Designing a minibinder against an archaeal DUF1947 protein

The target is a DUF1947 domain-containing protein from a Candidatus Bathyarchaeota archaeon, possibly just one domain of it: MSISRRTLSHKEVKVLASQLSSFKDYLNLEGGRVSVEVARSNGVDIFFIGRVPLLFKSGGIIAPTLLFESYLSSLGRIVVDMGAVAHVCNGANIMAPGVKSVHGIFQDGSFVTVVDEKYGKTLAVGRALYSSESMVNISRGVVVENIHYVGDKIYRIYKSA

The starting binder is a helical chain of 63 residues: DKRRKFKALLKYLKKRFSPEGYFEFFILMEKFDEEILDFFLKLIKNSNLSPSQVIKIFEEYAK

The predicted pose of the binder on its target:
């Protein structure tokens, strides 16, 4: 299946910007200074802002890609043991026993990054199921929902486009 | 010791995966230090990841 990129009109950019309030501080969509393109494939929209795939929309959720470095650097960071790397990169949710440390301040429902403990590689963007204060006290069960990870369908779309 | 781990990882890749794409594995593995090679040897032994998944993980760690 081929993937094509289309430049958004001024009207389309305004509509998109109204949907991206949580990302506005890391984007400059208004004023017409940044190109916005969309690539659509298999129910996924990838938004290229300044020619970089920064956001995706899938299943009614708008989330950052692993290339949205400025936004990701502002997020809480979940450090996982090296035994978890294969599981995370296969789509597994992050379980409390696999968490080595929790960094940053965040509420439940926030995006967080999932990072390996040894090499510091960002493996995934997740959704925290607990606040940063609460998460450190959880000893079992899922603590982070895996939203987007290295090598997943979303990753492959924007790496090929 | 790096050379030995490089050869061990390559041997496991050949044993577990078809020969398709070996050149891509070889290119990426040349960028790994001994610790990363050892890590991937353990990862390959202890997981059921597909060749395409392994390549993407290798690419991330080869940066």
């Amino acid at each position: 299946m081929s993937i094509s990129r289309r430049t958004l009109s001024h009207k389309e950019v305004k509509v998109l910007a109204s949907q991206l309030s949580s990302f506005k501080d890391y984007l400059n969509l208004e004023g017409g200074r940044v190109s916005v393109e969309v690539a659509r494939s298999n129910g996924v929209d990838i938004f290229f802002i300044g020619r970089v795939p920064l956001l995706f929309k899938s299943g009614g959720i708008i989330a950052p890609t692993l290339l949205f470095e400025s936004y990701l650097s502002s997020l809480g960071r979940i450090v996982v043991d090296m035994g978890a790397v294969a599981h995370v990169c296969n789509g597994a949710n992050i379980m409390a026993p696999g968490v080595k440390s929790v960094h940053g301040i965040f509420q439940d429902g926030s995006f967080v990054t999932v990072v390996d403990e040894k090499y510091g590689k960002t493996l995934a963007v997740g959704r925290a199921l607990y606040s940063s204060e609460s998460m450190v006290n959880i000893s079992r069960g899922v603590v982070v929902e895996n939203i987007h990870y290295v090598g997943d369908k979303i990753y492959r779309i924007y790496k090929s486009a | 010791d790096k050379r030995r781990k490089f050869k061990a990882l390559l041997k496991y890749l050949k044993k577990r995966f078809s020969p398709e794409g070996y050149f891509e594995f070889f290119i990426l593995m040349e960028k790994f230090d001994e610790e990363i090679l050892d890590f991937f040897l353990k990862l390959i032994k202890n997981s059921n990841l597909s060749p395409s998944q392994v390549i993407k993980i290798f690419e991330e760690y080869a940066k």

The site on the target includes the helix residues Met82, Val85, Ala86, Cys89, Asn90, Tyr155 and Lys159, the strand residues Asp116 and Leu123, and the loop residues Lys118, Tyr119, Lys121, Thr122, Val150 and Gly151. All structures and changes in binding here come from computation, not experiment.

Each trial makes substitutions in the reference, the best binder so far, and is compared with it. The first reference is the starting binder, which has no reliable placement on the target, so its contacts cannot be assigned.

Problem: In trial 1, what do Ile36→Arg and Leu43→Gly, both in helix 3, do to the binder?

Solution: The pair is predicted to weaken binding, and placement stays uncertain. Both substitutions remove hydrophobic side chains, and glycine may also loosen the helix.

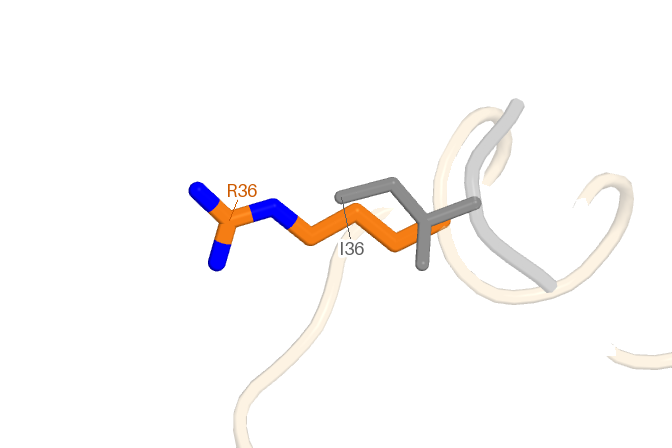
Ile36→Arg has no target residue near enough to draw; close-ups show old side chains in gray, new ones in orange and target residues in blue. Only one of the repeated predictions is pictured each time, with dashes for its possible hydrogen bonds; the text goes by what most predictions agree on, which may be fewer bonds.

Problem: Trial 2 turns to helix 4. How do Gln53→Phe and Glu60→Pro fare?

Solution: The modelled interface deteriorates, again without a dependable pose. Proline lacks the backbone hydrogen that a helix needs, so it may disrupt the binder's last turns.

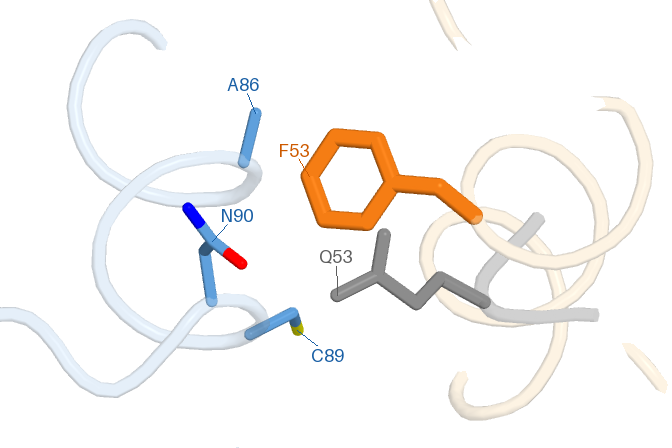
Gln53→Phe is shown with target Ala86, Cys89 and Asn90.

Problem: Ile57→Tyr and Tyr61→Thr shift an aromatic ring one turn back along helix 4. What follows in trial 3?

Solution: Predicted binding weakens, and the binder remains unplaced. The two positions may need differently shaped side chains, but there are no reliable contacts to confirm this.

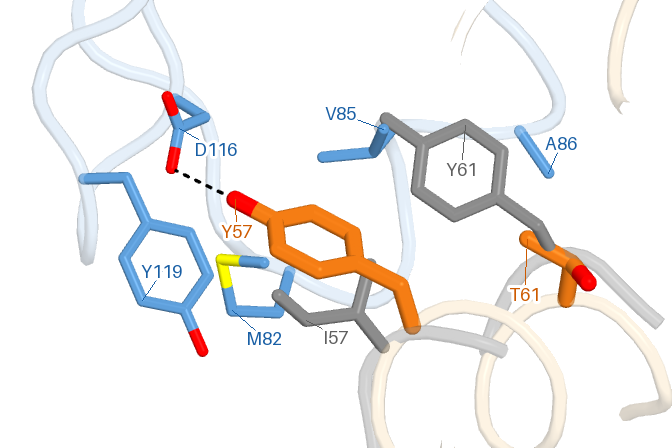
Ile57→Tyr and Tyr61→Thr appear with target Met82, Val85, Ala86, Asp116 and Tyr119.

Problem: What comes of Gln53→Met with Tyr61→His in trial 4?

Solution: This combination is also expected to weaken binding, with no clear pose. Losing glutamine's amide or shortening the aromatic side chain could be responsible.

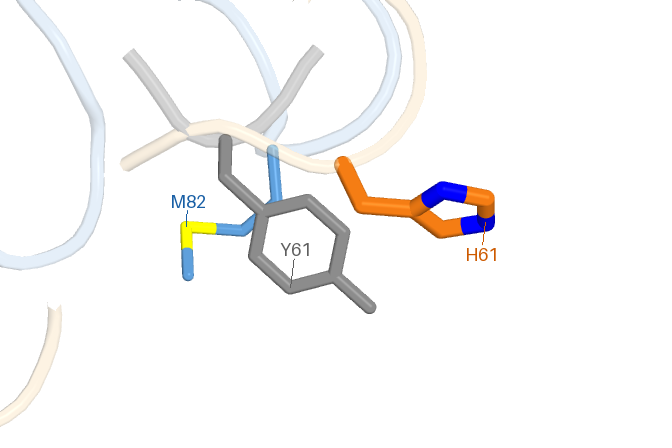
Tyr61→His is drawn with target Met82.

Problem: Trial 5 pairs Ser47→Val, in the loop between helices 3 and 4, with Glu60→Asp. How does the model respond?

Solution: The modelled interface deteriorates and its geometry stays unresolved. Valine can restrict a loop, and aspartate suits helices less than glutamate, so either may contribute.

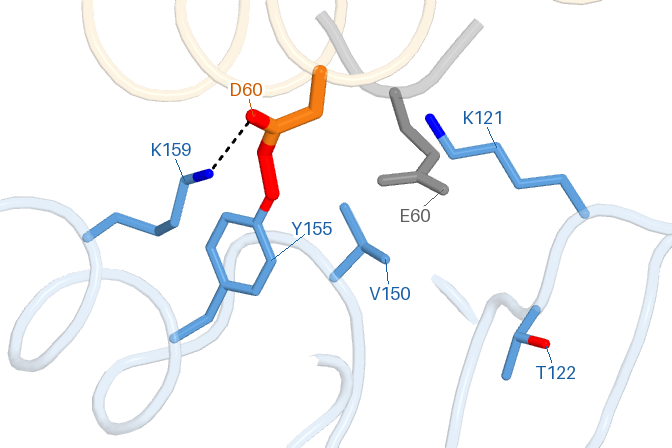
Glu60→Asp appears with target Lys121, Thr122, Val150, Tyr155 and Lys159.

Problem: In trial 6, Glu60→Leu and Tyr61→Trp make the end of helix 4 more hydrophobic. What is the effect?

Solution: Binding is predicted to weaken, and the binder still finds no definite position. Tryptophan may be too broad, or tyrosine's hydroxyl may be missed, though the trial cannot separate these effects from leucine's.

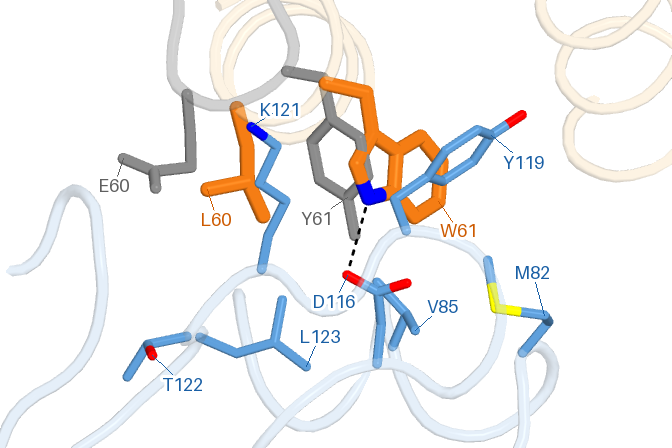
Glu60→Leu and Tyr61→Trp are shown with target Met82, Val85, Asp116, Tyr119, Lys121 and Leu123.

Problem: What happens in trial 7, with Ile36→Met in helix 3 and Ser47→Met in the following loop?

Solution: The prediction is about level with the reference, which stays. A pose does emerge, with Met36 against target Tyr119 and Met47 against target Ala86, His87 and Asn90. Flexible methionines may adapt to these surfaces, but their contacts bring no clear advantage.

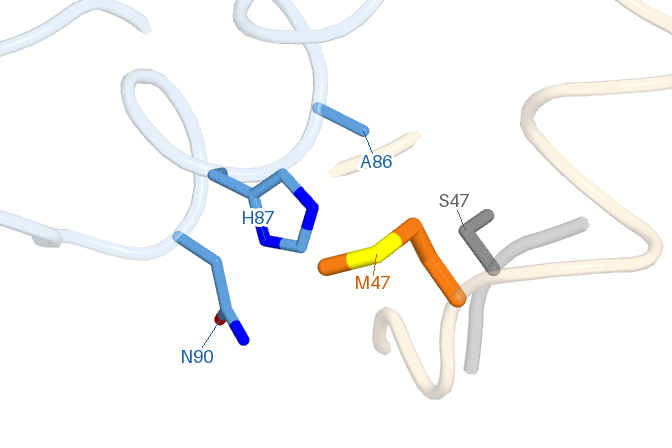
Ser47→Met is drawn with target Ala86, His87 and Asn90.

Problem: Trial 8 combines Phe39→Tyr in helix 3 with Glu60→Asp. Which way does the prediction move?

Solution: The modelled interface deteriorates, with no trustworthy placement. Asp60 has now featured in two setbacks, though never alone, and the added hydroxyl at position 39 may also be unwelcome.

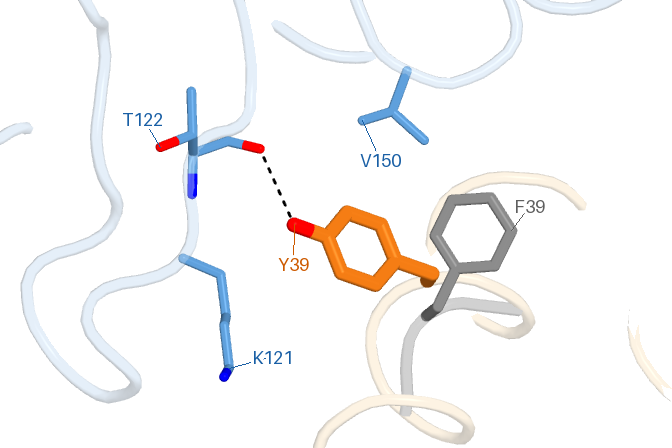
Phe39→Tyr appears with target Lys121, Thr122 and Val150.

Problem: Glu35→Asp in helix 3 and Lys56→Ala in helix 4 each shorten a charged side chain. What does trial 9 show?

Solution: The modelled interface improves greatly, and this design becomes the reference. The binder now docks in a defined way, with Ala56 against target Val150 and Tyr155, and Asp35 just grazing target Lys118 and Tyr119. Removing a long, positive side chain near target Arg156 plausibly lets helix 4 settle closer, although neither substitution is tested alone.

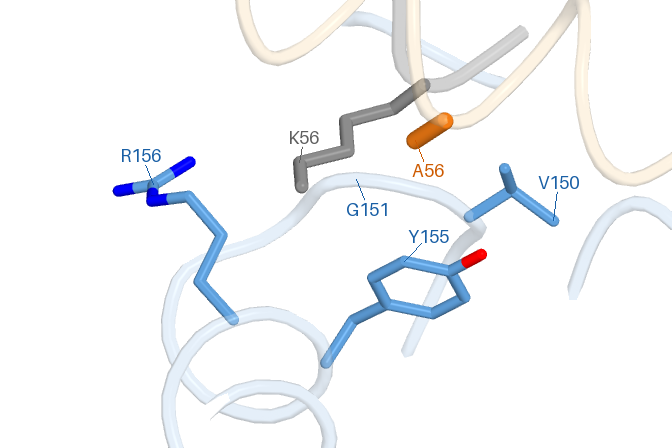
Lys56→Ala is shown with target Val150, Gly151, Tyr155 and Arg156.

Problem: Trial 10 makes Asn48→Asp and Glu60→Leu. Loop residue Asn48 has no consistent partner, while Glu60 rests on target Val150 and hydrogen-bonds to target Tyr155. What is the result?

Solution: Predicted binding hardly changes, so the reference stands. Asp48 also lacks a partner, and Leu60 lies along target Lys121 instead. Binder Leu43 loses touch with target Val85, and binder Tyr61 with target Leu123. The gains and losses seem to cancel.

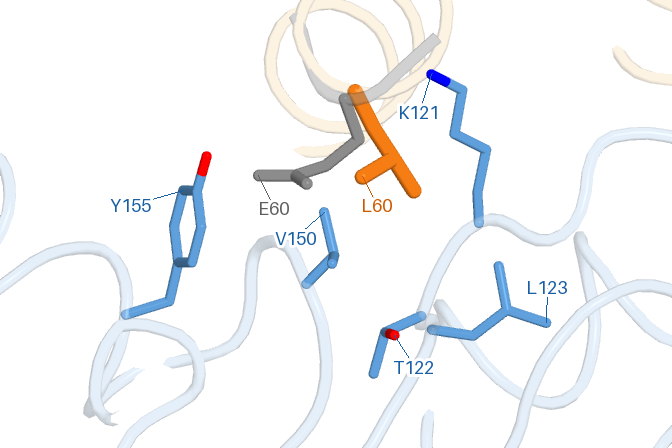
Glu60→Leu is drawn with target Lys121, Thr122, Leu123, Val150 and Tyr155.

Problem: Loop residue Leu49 sits against target Ala86 and Asn90, and Glu59 in helix 4 brushes target Tyr155. What do Leu49→Ala and Glu59→Lys do in trial 11?

Solution: They are predicted to weaken binding sharply, and the defined pose disappears. Alanine probably cannot cover the surface that leucine did, and Lys59 may be repelled by target Lys159.

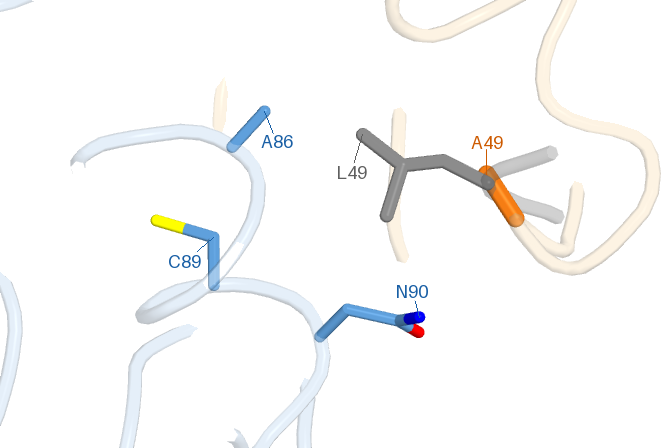
Leu49→Ala appears with target Ala86, Cys89 and Asn90.

Problem: Trial 12 makes Ile57→Ala and Tyr61→Arg. Ile57 touches target Cys89, while Tyr61 hydrogen-bonds to target Asp116 and nestles against it and target Tyr119, Lys121 and Leu123. How does the design fare?

Solution: The modelled interface deteriorates severely, and the binder can no longer be placed reliably. Arginine could in principle pair with target Asp116, but this spot seems to prefer tyrosine's combination of ring and hydroxyl, in keeping with the threonine, histidine and tryptophan trials. Ala57 may also leave a gap over target Cys89.

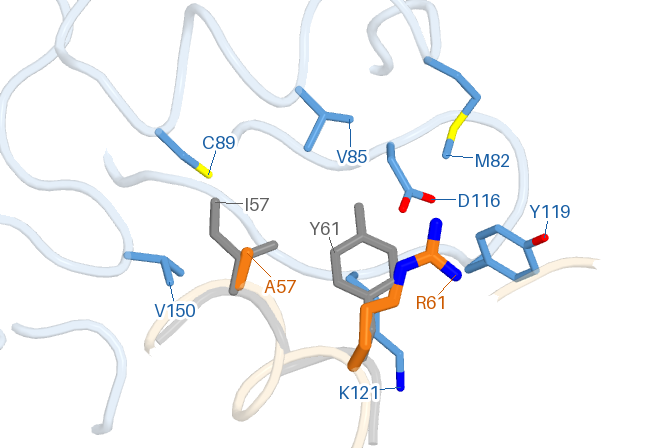
Ile57→Ala and Tyr61→Arg are shown with target Val85, Cys89, Asp116, Tyr119 and Lys121.

Problem: Neither Phe26 in helix 2 nor Pro51 at the start of helix 4 keeps contact with the target. What comes of Phe26→Arg and Pro51→Ala in trial 13?

Solution: The pair is predicted to strengthen binding, and both substitutions enter the reference. Neither new residue engages the target, but binder Glu59 gains a hydrogen bond to target Tyr155. Direct contacts do not explain the improvement, which may come from a subtle adjustment of the binder's fold.

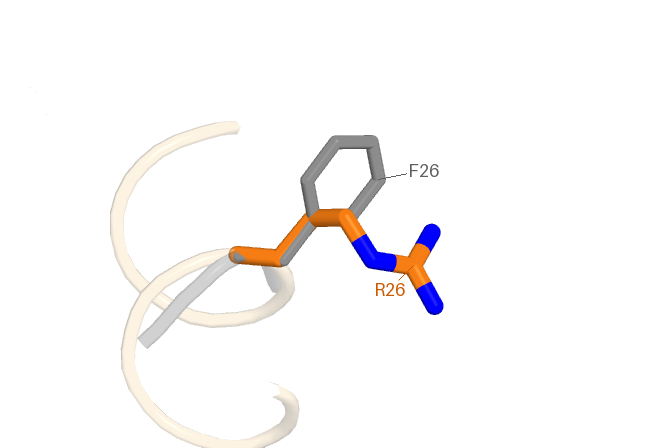
Phe26→Arg is shown with no target residue close enough to include.

Problem: In this reference, Asn48 hydrogen-bonds to target Asn90, and Ala56 meets target Val150 and Tyr155. What do Asn48→Gln and Ala56→Leu do in trial 14?

Solution: The modelled interface deteriorates. Gln48 loses the hydrogen bond, while Leu56 leaves target Val150 and spreads over target Gly151, Tyr155, Arg156 and Lys159. Binder Asp35, Ser52 and Glu60 gain contacts with target Lys118, Arg156 and Lys121, respectively. However, binder Leu43 parts from target Val85, and the hydrogen bonds from binder Gln53 to target Asn90 and from binder Glu59 to target Tyr155 break. The larger leucine may push helix 4 out of position.

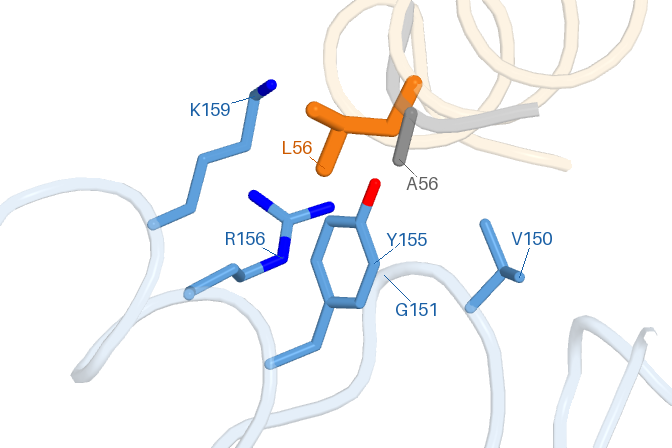
Ala56→Leu is drawn with target Val150, Gly151, Tyr155, Arg156 and Lys159.

Problem: Trial 15 makes Asp35→Ser and Ile36→Val. Asp35 only skims target Lys118 and Tyr119, and Ile36 leans on that same tyrosine. How does the prediction respond?

Solution: The modelled interface is essentially no better or worse, and the reference is kept. Ser35 hydrogen-bonds to both target residues, Val36 keeps the tyrosine contact, and binder Phe39 now reaches it too. Hydrogen bonds at an exposed edge may add little because they replace bonds to water.

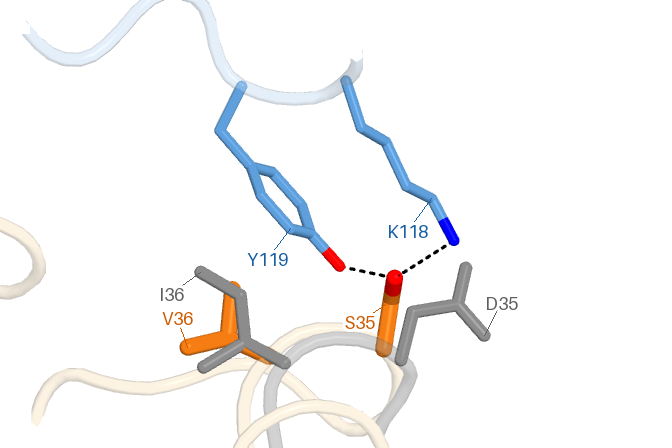
Asp35→Ser and Ile36→Val appear with target Lys118 and Tyr119.

Problem: Leu43 covers target Val85 and Ala86, and Gln53 hydrogen-bonds to target Asn90. What is the effect of Leu43→Phe and Gln53→Glu in trial 16?

Solution: Binding is predicted to weaken. Phe43 keeps the same partners, but Glu53 abandons target Asn90 for a salt bridge with target Arg156. Binder Ala56 separates from target Val150, and binder Glu59 loses its hydrogen bond to target Tyr155. The bulkier ring or the new charge pairing may displace helix 4.

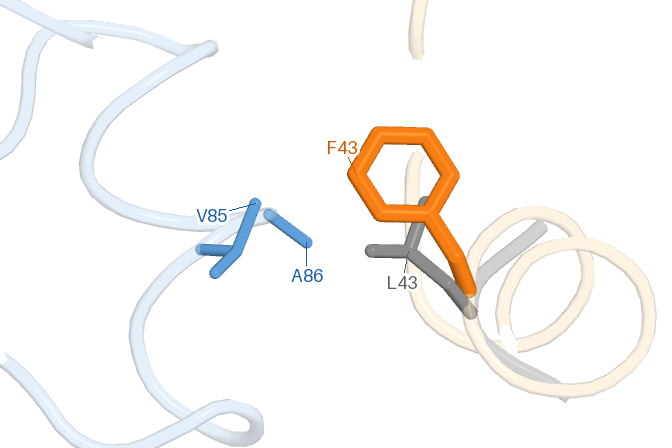
Leu43→Phe is shown with target Val85 and Ala86.

Problem: Trial 17 makes Ala56→Val and Glu60→Gln. Both old residues touch target Val150, and Ala56 also meets target Tyr155. What happens?

Solution: The modelled interface deteriorates. Val56 keeps alanine's partners and adds target Gly151. Gln60 stays on target Val150 and hydrogen-bonds to the backbone of target Thr122, while binder Lys63 gains a backbone hydrogen bond with target Lys121. Yet the bond from binder Glu59 to target Tyr155 breaks again. As with leucine, extra bulk at position 56 is a plausible cause, though unproven.

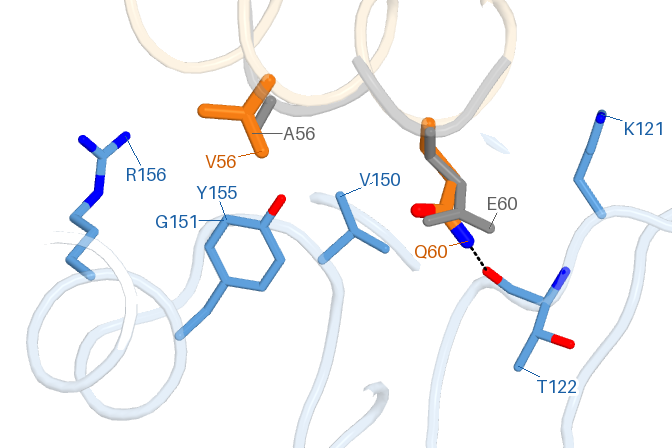
Ala56→Val and Glu60→Gln are drawn with target Lys121, Thr122, Val150, Gly151 and Tyr155.

Problem: In helix 4, Phe58 has no lasting contact with the target, and Glu60 rests on target Val150. What do Phe58→Met and Glu60→Leu do in trial 18?

Solution: Together they are predicted to strengthen binding, and the design becomes the reference. Met58 stays clear of the target, while Leu60 lies against target Lys121, probably using its nonpolar stem. Binder Ala56 loses target Val150, and binder Tyr61 loses target Leu123. Leu60 makes the same contact in trial 10 without a net gain, so the benefit may depend on Met58 or on other differences between those designs.

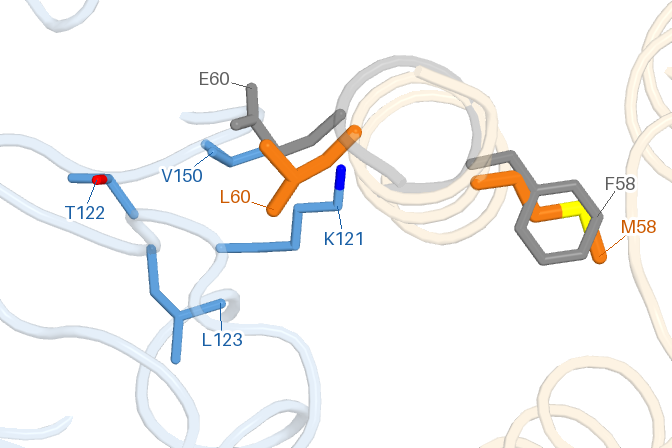
Phe58→Met and Glu60→Leu appear with target Lys121, Thr122, Leu123 and Val150.

The best design overall carries Phe26→Arg, Glu35→Asp, Pro51→Ala, Lys56→Ala, Phe58→Met and Glu60→Leu. Its modelled interface is well defined and far better than that of the start: DKRRKFKALLKYLKKRFSPEGYFEFRILMEKFDEDILDFFLKLIKNSNLSASQVIAIMELYAK

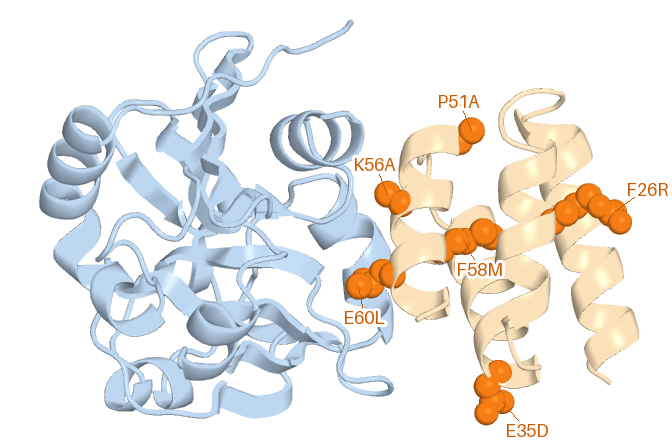
The final complex shows the target in pale blue and the binder in pale orange, with side chains that differ from the start as orange spheres.

The predictions favor a binder that lays hydrophobic side chains along the target helix running from Met82 to Asn90. Binder Phe39 covers target Met82 and Val85, Leu43 covers target Val85 and Ala86, Leu49 meets target Ala86 and Asn90, and Ile57 meets target Cys89. Against the neighboring target loop, a medium-sized nonpolar residue at position 36 suits Tyr119, and leucine at position 60 can lie along Lys121.

They also favor a few well-placed polar groups. Binder Tyr61 offers its hydroxyl to target Asp116 and its ring to target Tyr119 and Lys121. Binder Gln53 hydrogen-bonds to target Asn90, Glu59 engages target Tyr155 and forms a salt bridge with target Lys159, and Lys63 adds a backbone hydrogen bond with target Lys121. Position 56, facing target Tyr155, appears best kept as small as alanine.

Because every substitution comes paired with another, the cautions are inferences. The predictions argue against replacing Tyr61 or Gln53, trimming Leu49 or Ile57, enlarging position 56, placing a positive charge at 59, or putting glycine or proline in the middle of the contacting helices. New contacts alone are a poor guide, especially when they come at the cost of the hydrogen bonds to target Asn90 and Tyr155.